Biochemist: The target is a nucleoside-diphosphate sugar epimerase from Thalassospira, possibly just one domain of it.

Target sequence: MTILITGATGQLGSLVVKHLLDRIPANDIAVSVRGPEKAADLSAKGIDTALIISAEDDNAKRIAQHRTAVDAAKASGVKHIVYTSIIDPKADADFTYSAIHLDTENYIRESGLAYTLLRNSFYADLLLAGVPHALETGDFGAPAGDAKITYIPRNDLAEAAATVLANPADHINKTYDLTGTKGVTHDEIASYIANATGKPVKFVDLPAEVHTGILSGLGLPGHLIEALAGLYVGAKKGDYETVSSDFETLVGRKPQSVEDFVAKALK

Starting nanobody, numbered sequentially: EVQLVESGGGLVQTGDSLRLSCAASGSIFNPLKVAWFRQAPGKQRELVARVFSDGDTEYADFAKVRFTISRDTAKQTVYLQMSSLRPEDTAVYYCAVLEDLIMYWGQGTQVTVSS

Computed backbone of the complex, before any changes:
């Protein structure tokens, strides 16, 4: 039985390979570092289960890339697709990537393949981008208000994916909501940074346009700026606060807390 | 220990060419999805060029004619070929990768163009 991992050299994909090597022989693992593979190439490798990690491109291209990957897998004789989706995917979500994930989930459901949908909450790793500024100025800024977000470390999400890939038959046609153990506020995150470093750090609730201006000044692409702005708008509406026990059910342990994640990342 | 490593910077004359390289050390980045940025002293960091996962490219207006981004998938390396360099191109040049809503930056390589 051969497991294909797309995006294996990316941050999530490389961690999935690492965790999977603890569970199955390396000879049963195939990796892809390029775009969608042709069906003939996949057929020659004898792939039974494929992990499709969501693409990291402009919105208009992502849906087509995901559908092409599913089509290639189906044409090559792959039996089971595992897909990295997002929690609470909606066509009209403020978080603009949500509609992309919903489209791909529906495409997979309609494909006739066995599937497992991993609906990931937002990575705790995202929080580290603001830490250097916070340590320099004392201000950890985001347009987050009092929103609670169930952040979960990328490493935990990779282990959940590896758990599925090690025993695919146990996860046929399942959807898992993979969240942290609680919704955390940005006030709490600032306190975690302060405790971990011994430095004064406070949360500053930014106006949305100030936050967008900061991101634009850093040269971030427009689709990312829009997605990040929408993340916080949705979070303020309560979209990302619901906790699920699916990670613990799947992996047999709780995910790492945001507090512990921050403490370990910051010395 | 994983990092983006820029190389190829240096001191050159107006009109010269340079080729910058960006490689991932370790095993975690896909350098095929790299953007080049630059930051002159006292200025904001600005996009120079980027390559998307499908191979499409985007260039800042000042770079469209004079600079070319390319990639070598076998070496997992992305290049920025800069030609007809001018003193205003003097800056620290950074490569960056966007992944999972996070921008990862290299340490930068200095390019200095004298008159």
């Amino acid at each position: 039985m051969t497991i294909l991992i797309t995006g294996a050299t990316g941050q999530l994909g490389s961690l999935v390979v690492k965790h999977l090597l603890d569970r199955i022989p390396a000879n049963d693992i195939a990796v892809s570092v390029r775009g969608p593979e042709k069906a003939a190439d996949l057929s020659a490798k004898g792939i039974d289960t494929a992990l499709i990690i969501s693409a990291e491109d402009d919105n208009a291209k992502r849906i087509a890339q995901h559908r092409t990957a599913v089509d290639a897998a189906k044409a090559s004789g792959v039996k089971h697709i595992v897909y990295t989706s997002i929690i609470d995917p909606k066509a009209d979500a403020d978080f603009t990537y949500s509609a992309i994930h919903l489209d791909t989930e529906n495409y997979i459901r309609e494909s006739g393949l066995a599937y497992t949908l991993l609906r990931n909450s937002f990575y705790a790793d995202l929080l580290l981008a603001g830490v250097p500024h916070a340590l320099e100025t004392g201000d950890f800024g985001a347009p987050a208000g009092d929103a609670k977000i169930t952040y979960i470390p990328r490493n935990d999400l990779a282990e959940a994916a590896a758990t599925v890939l090690a025993n695919p038959a146990d996860h046929i046609n399942k959807t898992y909501d993979l969240t942290g153990t609680k919704g955390v506020t940005h006030d709490e995150i600032a306190s975690y940074i302060a405790n971990a470093t011994g430095k004064p750090v406070k949360f500053v609730d930014l106006p949305a346009e100030v936050h967008t201006g900061i991101l634009s000044g850093l040269g971030l692409p427009g689709h990312l700026i829009e997605a990040l702005a929408g993340l916080y708008v949705g979070a303020k509406k309560g979209d990302y606060e619901t906790v699920s026990s699916d990670f613990e059910t799947l992996v047999g342990r709780k995910p790492q807390s945001v507090e512990d994640f921050v403490a370990k990342a910051l010395k | 220990e994983v990092q983006l490593v820029e190389s190829g910077g240096g001191l050159v004359q107006t009109g010269d060419s340079l080729r910058l390289s960006c490689a991932a050390s370790g095993s975690i980045f896909n350098p095929l999805k790299v953007a080049w940025f630059r930051q002159a002293p006292g200025k904001q960091r600005e996009l120079v060029a980027r390559v998307f996962s499908d191979g499409d490219t985007e260039y800042a207006d000042f770079a469209k004619v004079r600079f070319t981004i390319s990639r070598d998938t076998a070496k997992q390396t992305v290049y920025l070929q800069m030609s007809s360099l001018r003193p205003e191109d003097t800056a620290v040049y950074y490569c960056a990768v966007l992944e999972d809503l996070i921008m990862y930056w290299g340490q930068g390589t200095q390019v200095t163009v004298s008159s």

Structural biologist: All the structures and binding changes here are computed predictions, not measurements.

Biochemist: What does S27→T + F29→L + F52→K do to the nanobody?

Structural biologist: In CDR1, S27 grazes target T9 and F29 makes a backbone hydrogen bond with it, while F52 in CDR2 brushes target D57. The design ranks worse. It has no reliable pose, so the cause is unclear, and the start remains our template, the best design so far.

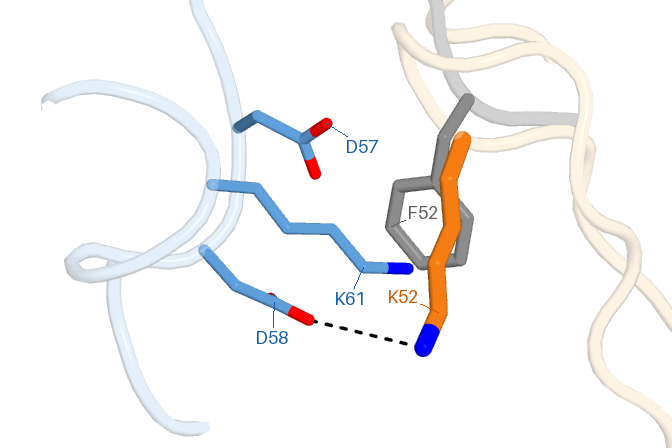
F52→K beside target D57, D58 and K61, with the old side chain gray, the new one orange and target residues blue. Only one of the repeated predictions is pictured each time, with dashes for its possible hydrogen bonds; the text goes by what most predictions agree on, which may be fewer bonds.

Biochemist: And I102→A, in CDR3?

Structural biologist: I102 packs against target D125 and L126. Predicted affinity falls, and no convincing pose emerges. Alanine is probably too short to cover that helical patch.

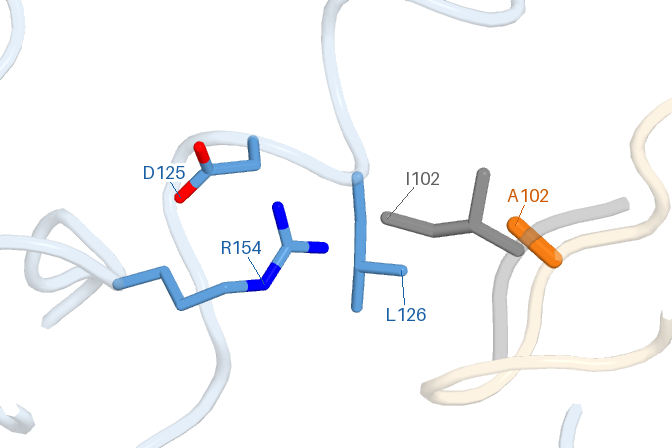
I102→A near target D125, L126 and R154.

Biochemist: How about L98→P + I102→L?

Structural biologist: Both are in CDR3, with L98 resting on target L224 and I102 on target D125 and L126. This design outperforms in silico and becomes the template. P98 lies against target E56, and L102 against target L126. Leucine preserves the hydrophobic bulk at 102 and proline may stiffen the loop, but their effects can't be separated.

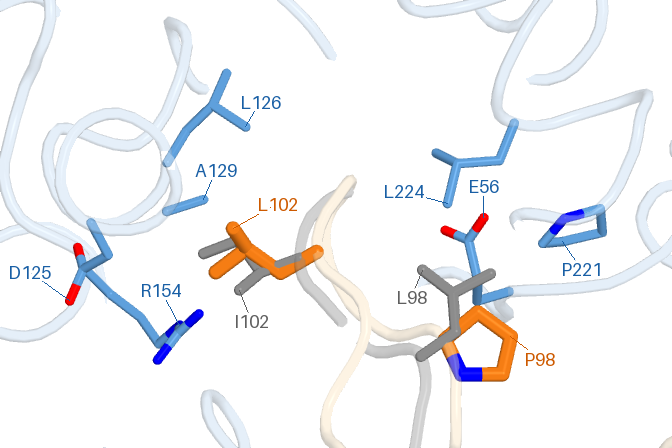
L98→P + I102→L with target E56, D125, L126 and L224.

Biochemist: What happens with D100→T?

Structural biologist: D100, in CDR3, packs on target Y123 and forms a salt bridge with target R154. The mutant is expected to be a far weaker binder, and has no dependable pose. Threonine cannot supply the negative charge, which suggests the salt bridge anchors the loop.

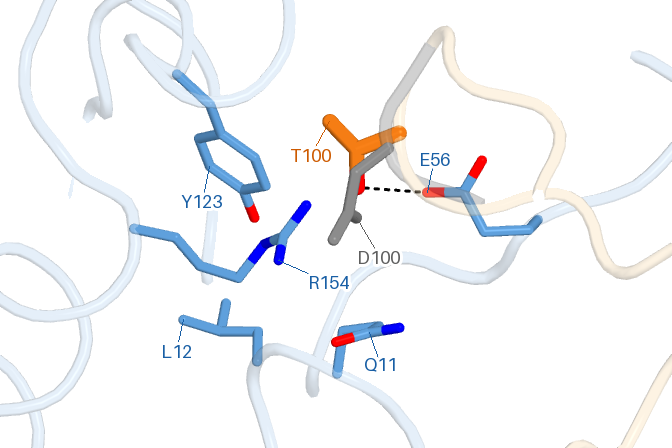
D100→T among target Q11, E56, Y123 and R154.

Biochemist: What about K33→M + F52→L?

Structural biologist: In the template, K33 of CDR1 hydrogen-bonds to the backbone of target E56, and F52 lies against target D57, D58 and K61. Predicted affinity rises, so both mutations carry forward. M33 packs on target P221 and H223, while L52 has no persistent contact. Binder R50 gains a hydrogen bond to the backbone of target G219, though binder D56 loses its salt bridge to target K61. Methionine plausibly suits the surface around that proline, but either mutation could be responsible.

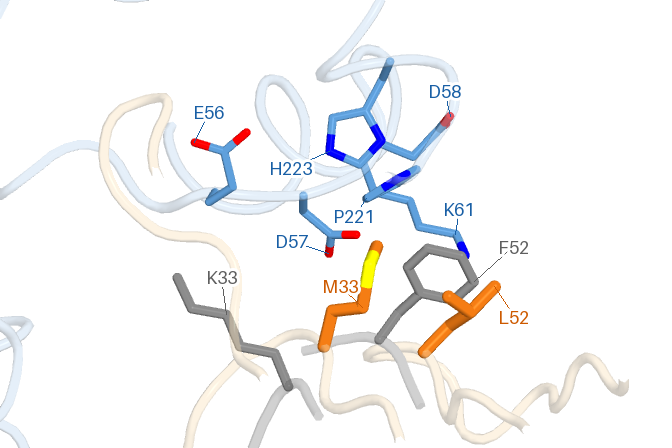
K33→M + F52→L with target E56, D57, K61, P221 and H223.

Biochemist: And I28→K + P98→L + Y104→F?

Structural biologist: I28, in CDR1, touches target T9, and P98 touches target E56. Y104, in CDR3, packs on target Q11 and hydrogen-bonds to target R154. The combination is superior by the score and becomes the template. The pose shifts: K28 packs on target G10 and forms a salt bridge with target E56, while L98 and M33 meet target L220, and L98 also reaches target L224. F104 keeps only the Q11 contact. The new charge pair and hydrophobic packing may together outweigh the lost hydrogen bond.

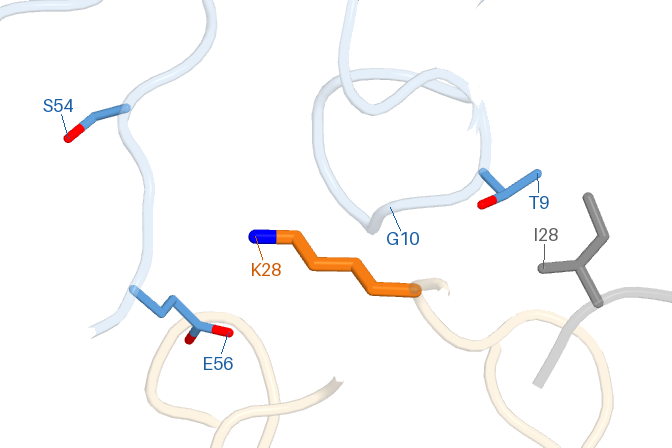
I28→K near target T9, G10 and E56, with the old binder laid onto the new pose.

Biochemist: What does F104→Y do alone?

Structural biologist: F104 rests on target Q11. With tyrosine the design ranks better, and we carry it forward. The ring stays on Q11, and the hydrogen bond to target R154 returns. Binder G26, D100 and L101 also gain hydrogen bonds to target Q11, Y123 and E56, respectively. Only a hydroxyl has been added, so it probably helps seat this whole region.

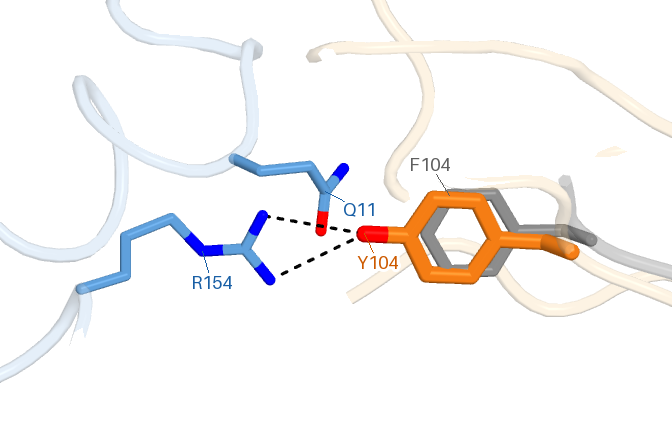
F104→Y beside target Q11 and R154.

Biochemist: How does M33→F + E99→N fare?

Structural biologist: M33 packs on target L220, and E99 in CDR3 both packs on and hydrogen-bonds to target Q11. Predicted affinity falls sharply, leaving no trustworthy pose. A rigid ring may fit poorly at 33, or asparagine may fall short of Q11.

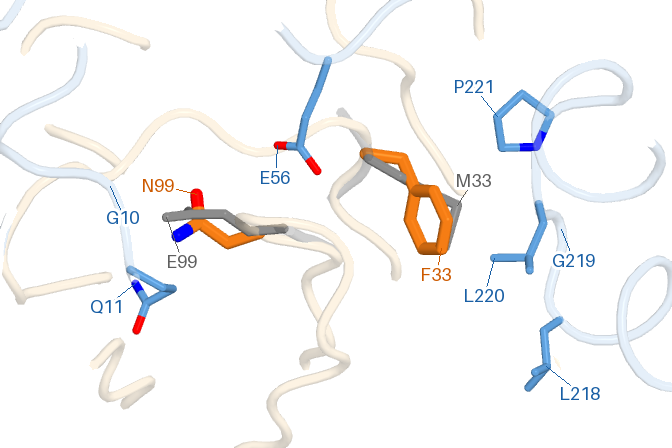
M33→F + E99→N near target Q11 and L220, with the variant laid onto the earlier design's pose.

Biochemist: And S27→D + E58→I + D100→R?

Structural biologist: S27 skims target T9 and Q11, and E58 in CDR2 skims target G219. D100 pairs with target R154 and hydrogen-bonds to target Y123, though it lies near the like charge of target E56. The design is far inferior by the score. D27 and I58 make little or no contact. R100 forms a salt bridge with E56, but the one to R154 disappears, as does binder K28's to E56. Arginine seems to take K28's partner while abandoning its own.

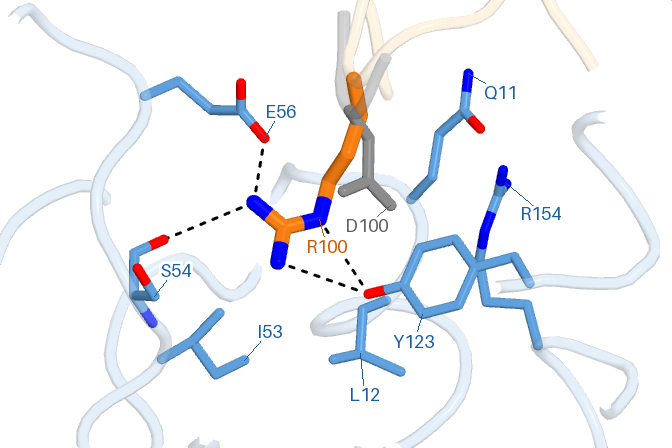
D100→R among target S54, E56, Y123 and R154.

Biochemist: What about L101→Y + L102→Y + Y104→F?

Structural biologist: In CDR3, both leucines pack on target L126, L102 also meets target D125, and Y104 bonds to target R154. This one underperforms badly in silico. Y101 reaches target R62, Y97 and L224, and Y102 spreads over target L126, L128 and A129. Yet F104 cannot bond to R154, and binder G26 and E99 lose contacts with target Q11. The larger rings may displace the loop, though the missing hydroxyl probably costs something too.

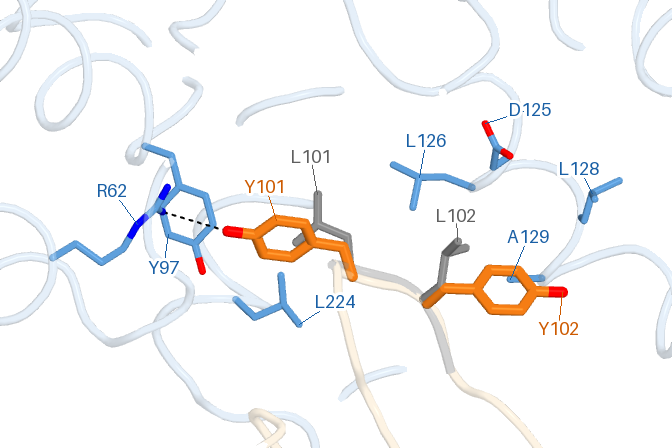
L101→Y + L102→Y with target R62, Y97, L126, L128 and A129.

Biochemist: And K28→R + L52→A?

Structural biologist: K28 touches target G10 and pairs with target E56, while L52 now packs on target P221. The design ranks far worse. R28 keeps the salt bridge and bonds to the backbone of target S54, but leaves G10, and A52 has no lasting contact. Binder D100 and L101 each lose a hydrogen bond. Either the bulkier cation or the lost packing could unsettle the fit.

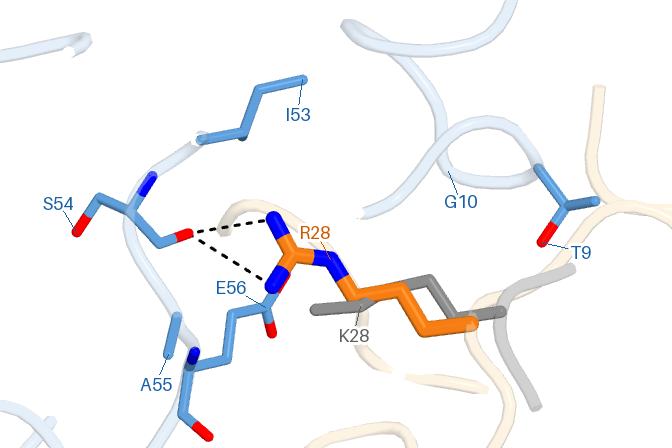
K28→R near target G10, S54 and E56.

Biochemist: What comes of M33→N + D100→Y?

Structural biologist: M33 sits on target L220, and D100 pairs with target R154. We expect a much weaker binder. The pose moves, and N33 only grazes target E56. Y100 packs on target Y123 and L126, but the salt bridges from binder positions 100 and 28 are gone. Aromatic packing apparently cannot make up for these losses.

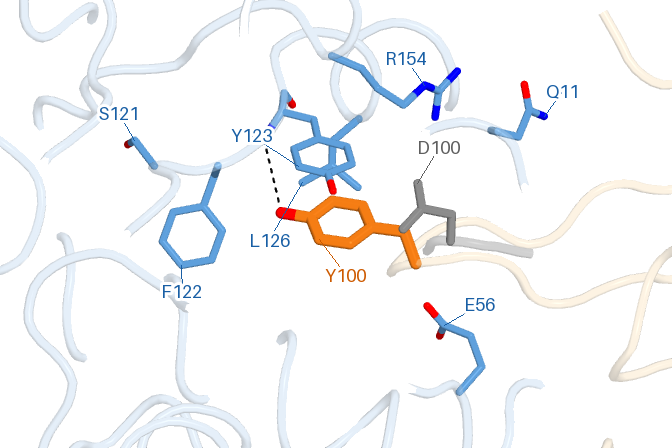
D100→Y with target E56, Y123, L126 and R154.

Biochemist: How about L102→F + Y104→F?

Structural biologist: L102 covers target D125 and L126, while Y104 contacts target Q11 and R154. Predicted affinity falls. F102 makes only glancing contact, and F104 loses the R154 hydrogen bond. That hydroxyl's known value in the predictions could explain the drop, so the ring at 102 isn't necessarily to blame.

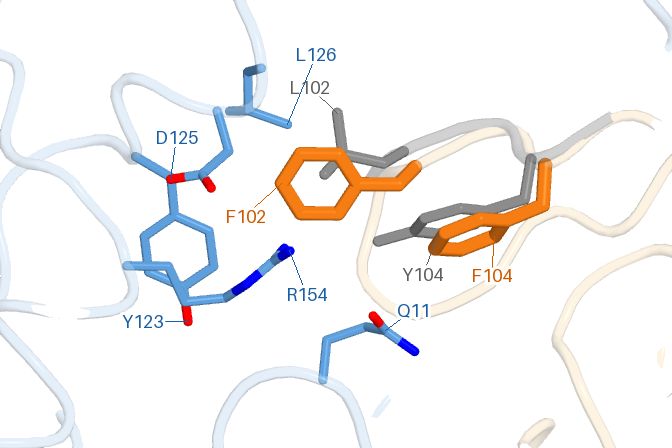
L102→F + Y104→F near target Q11, D125, L126 and R154.

Biochemist: And R50→Q + E99→N + D100→V?

Structural biologist: R50, in CDR2, bonds to the backbone of target G219, E99 to target Q11, and D100 to target Y123 and R154. The design is markedly inferior by the score, with no credible pose. Losing the aspartate might suffice, as threonine suggests, but three polar contacts are at stake together.

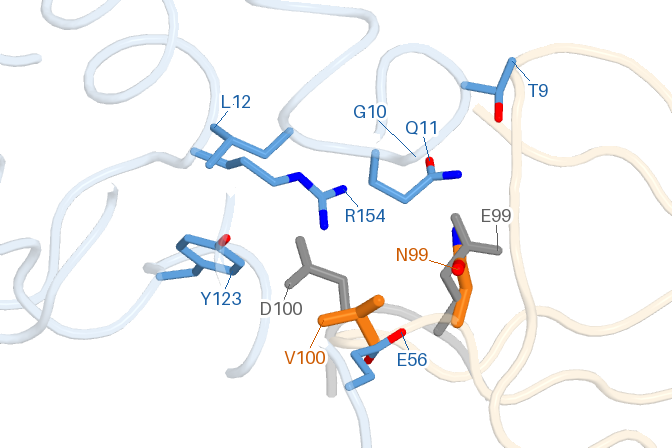
D100→V + E99→N near target Q11, Y123 and R154, with the variant laid onto the earlier design's pose.

Biochemist: What does E58→Y do?

Structural biologist: E58 only brushes target G219. The mutant underperforms in silico. Y58 finds no stable partner, and binder Y104 loses its hydrogen bond to target R154. The local contacts don't explain that indirect effect.

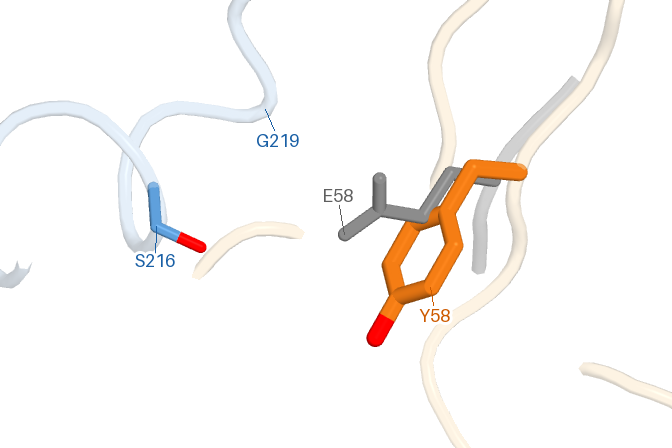
E58→Y near target S216 and G219.

Biochemist: And G26→Y + D100→N + Y104→N?

Structural biologist: G26, in CDR1, makes a backbone hydrogen bond to target Q11, while D100 and Y104 both engage target R154. Predicted affinity falls steeply. Y26 merely grazes target T9, N100 keeps contacts with target Q11 and E56, and N104 hardly reaches Q11. Neither asparagine holds R154, a likely cause, although replacing glycine may also hurt.

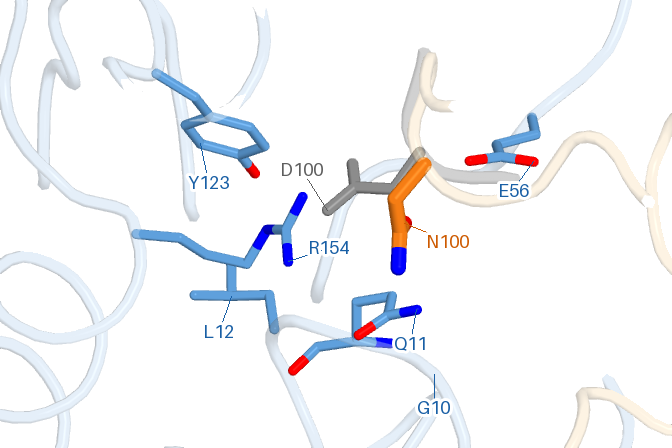
D100→N among target Q11, E56, Y123 and R154.

Biochemist: Which design is best overall?

Structural biologist: The template reached with F104→Y. It carries I28→K + K33→M + F52→L + I102→L relative to the start, ranks far better, and has a confidently predicted interface.

Its sequence: EVQLVESGGGLVQTGDSLRLSCAASGSKFNPLMVAWFRQAPGKQRELVARVLSDGDTEYADFAKVRFTISRDTAKQTVYLQMSSLRPEDTAVYYCAVLEDLLMYWGQGTQVTVSS

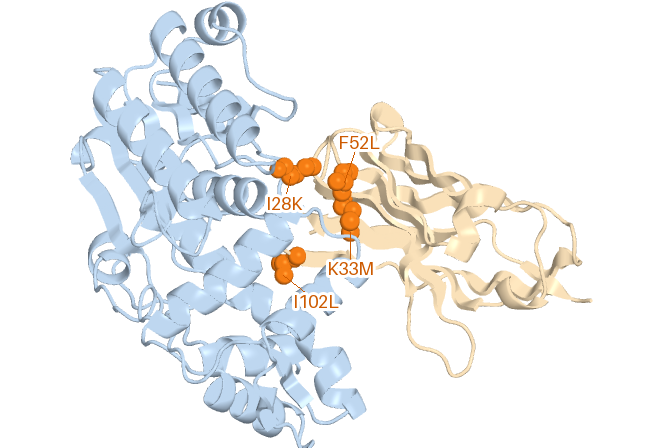
The final complex, with the target pale blue, the binder pale orange and side chains that differ from the start as orange spheres.

Biochemist: So what does this target want from a binder?

Structural biologist: The predictions favor aspartate at binder position 100 and tyrosine at 104, both engaging target R154, and a medium-sized aliphatic side chain at 102 against target L126. Single mutations support those choices.

With less certainty, they favor binder K28 for target E56, binder G26 and E99 for target Q11, and binder L101 for target L126. Binder L32, M33, L52 and L98 provide nonpolar cover for the target's L220 to L224 stretch, while binder R50 and D54 add polar links to target G219 and K61.

They argue against removing the charge at 100 or the hydroxyl at 104, shrinking 102 to alanine, or placing tyrosine at 58. Designs with aromatic rings at 33, 101 or 102 also rank worse, though always alongside other mutations. New contacts don't appear to compensate for losing hold of target R154.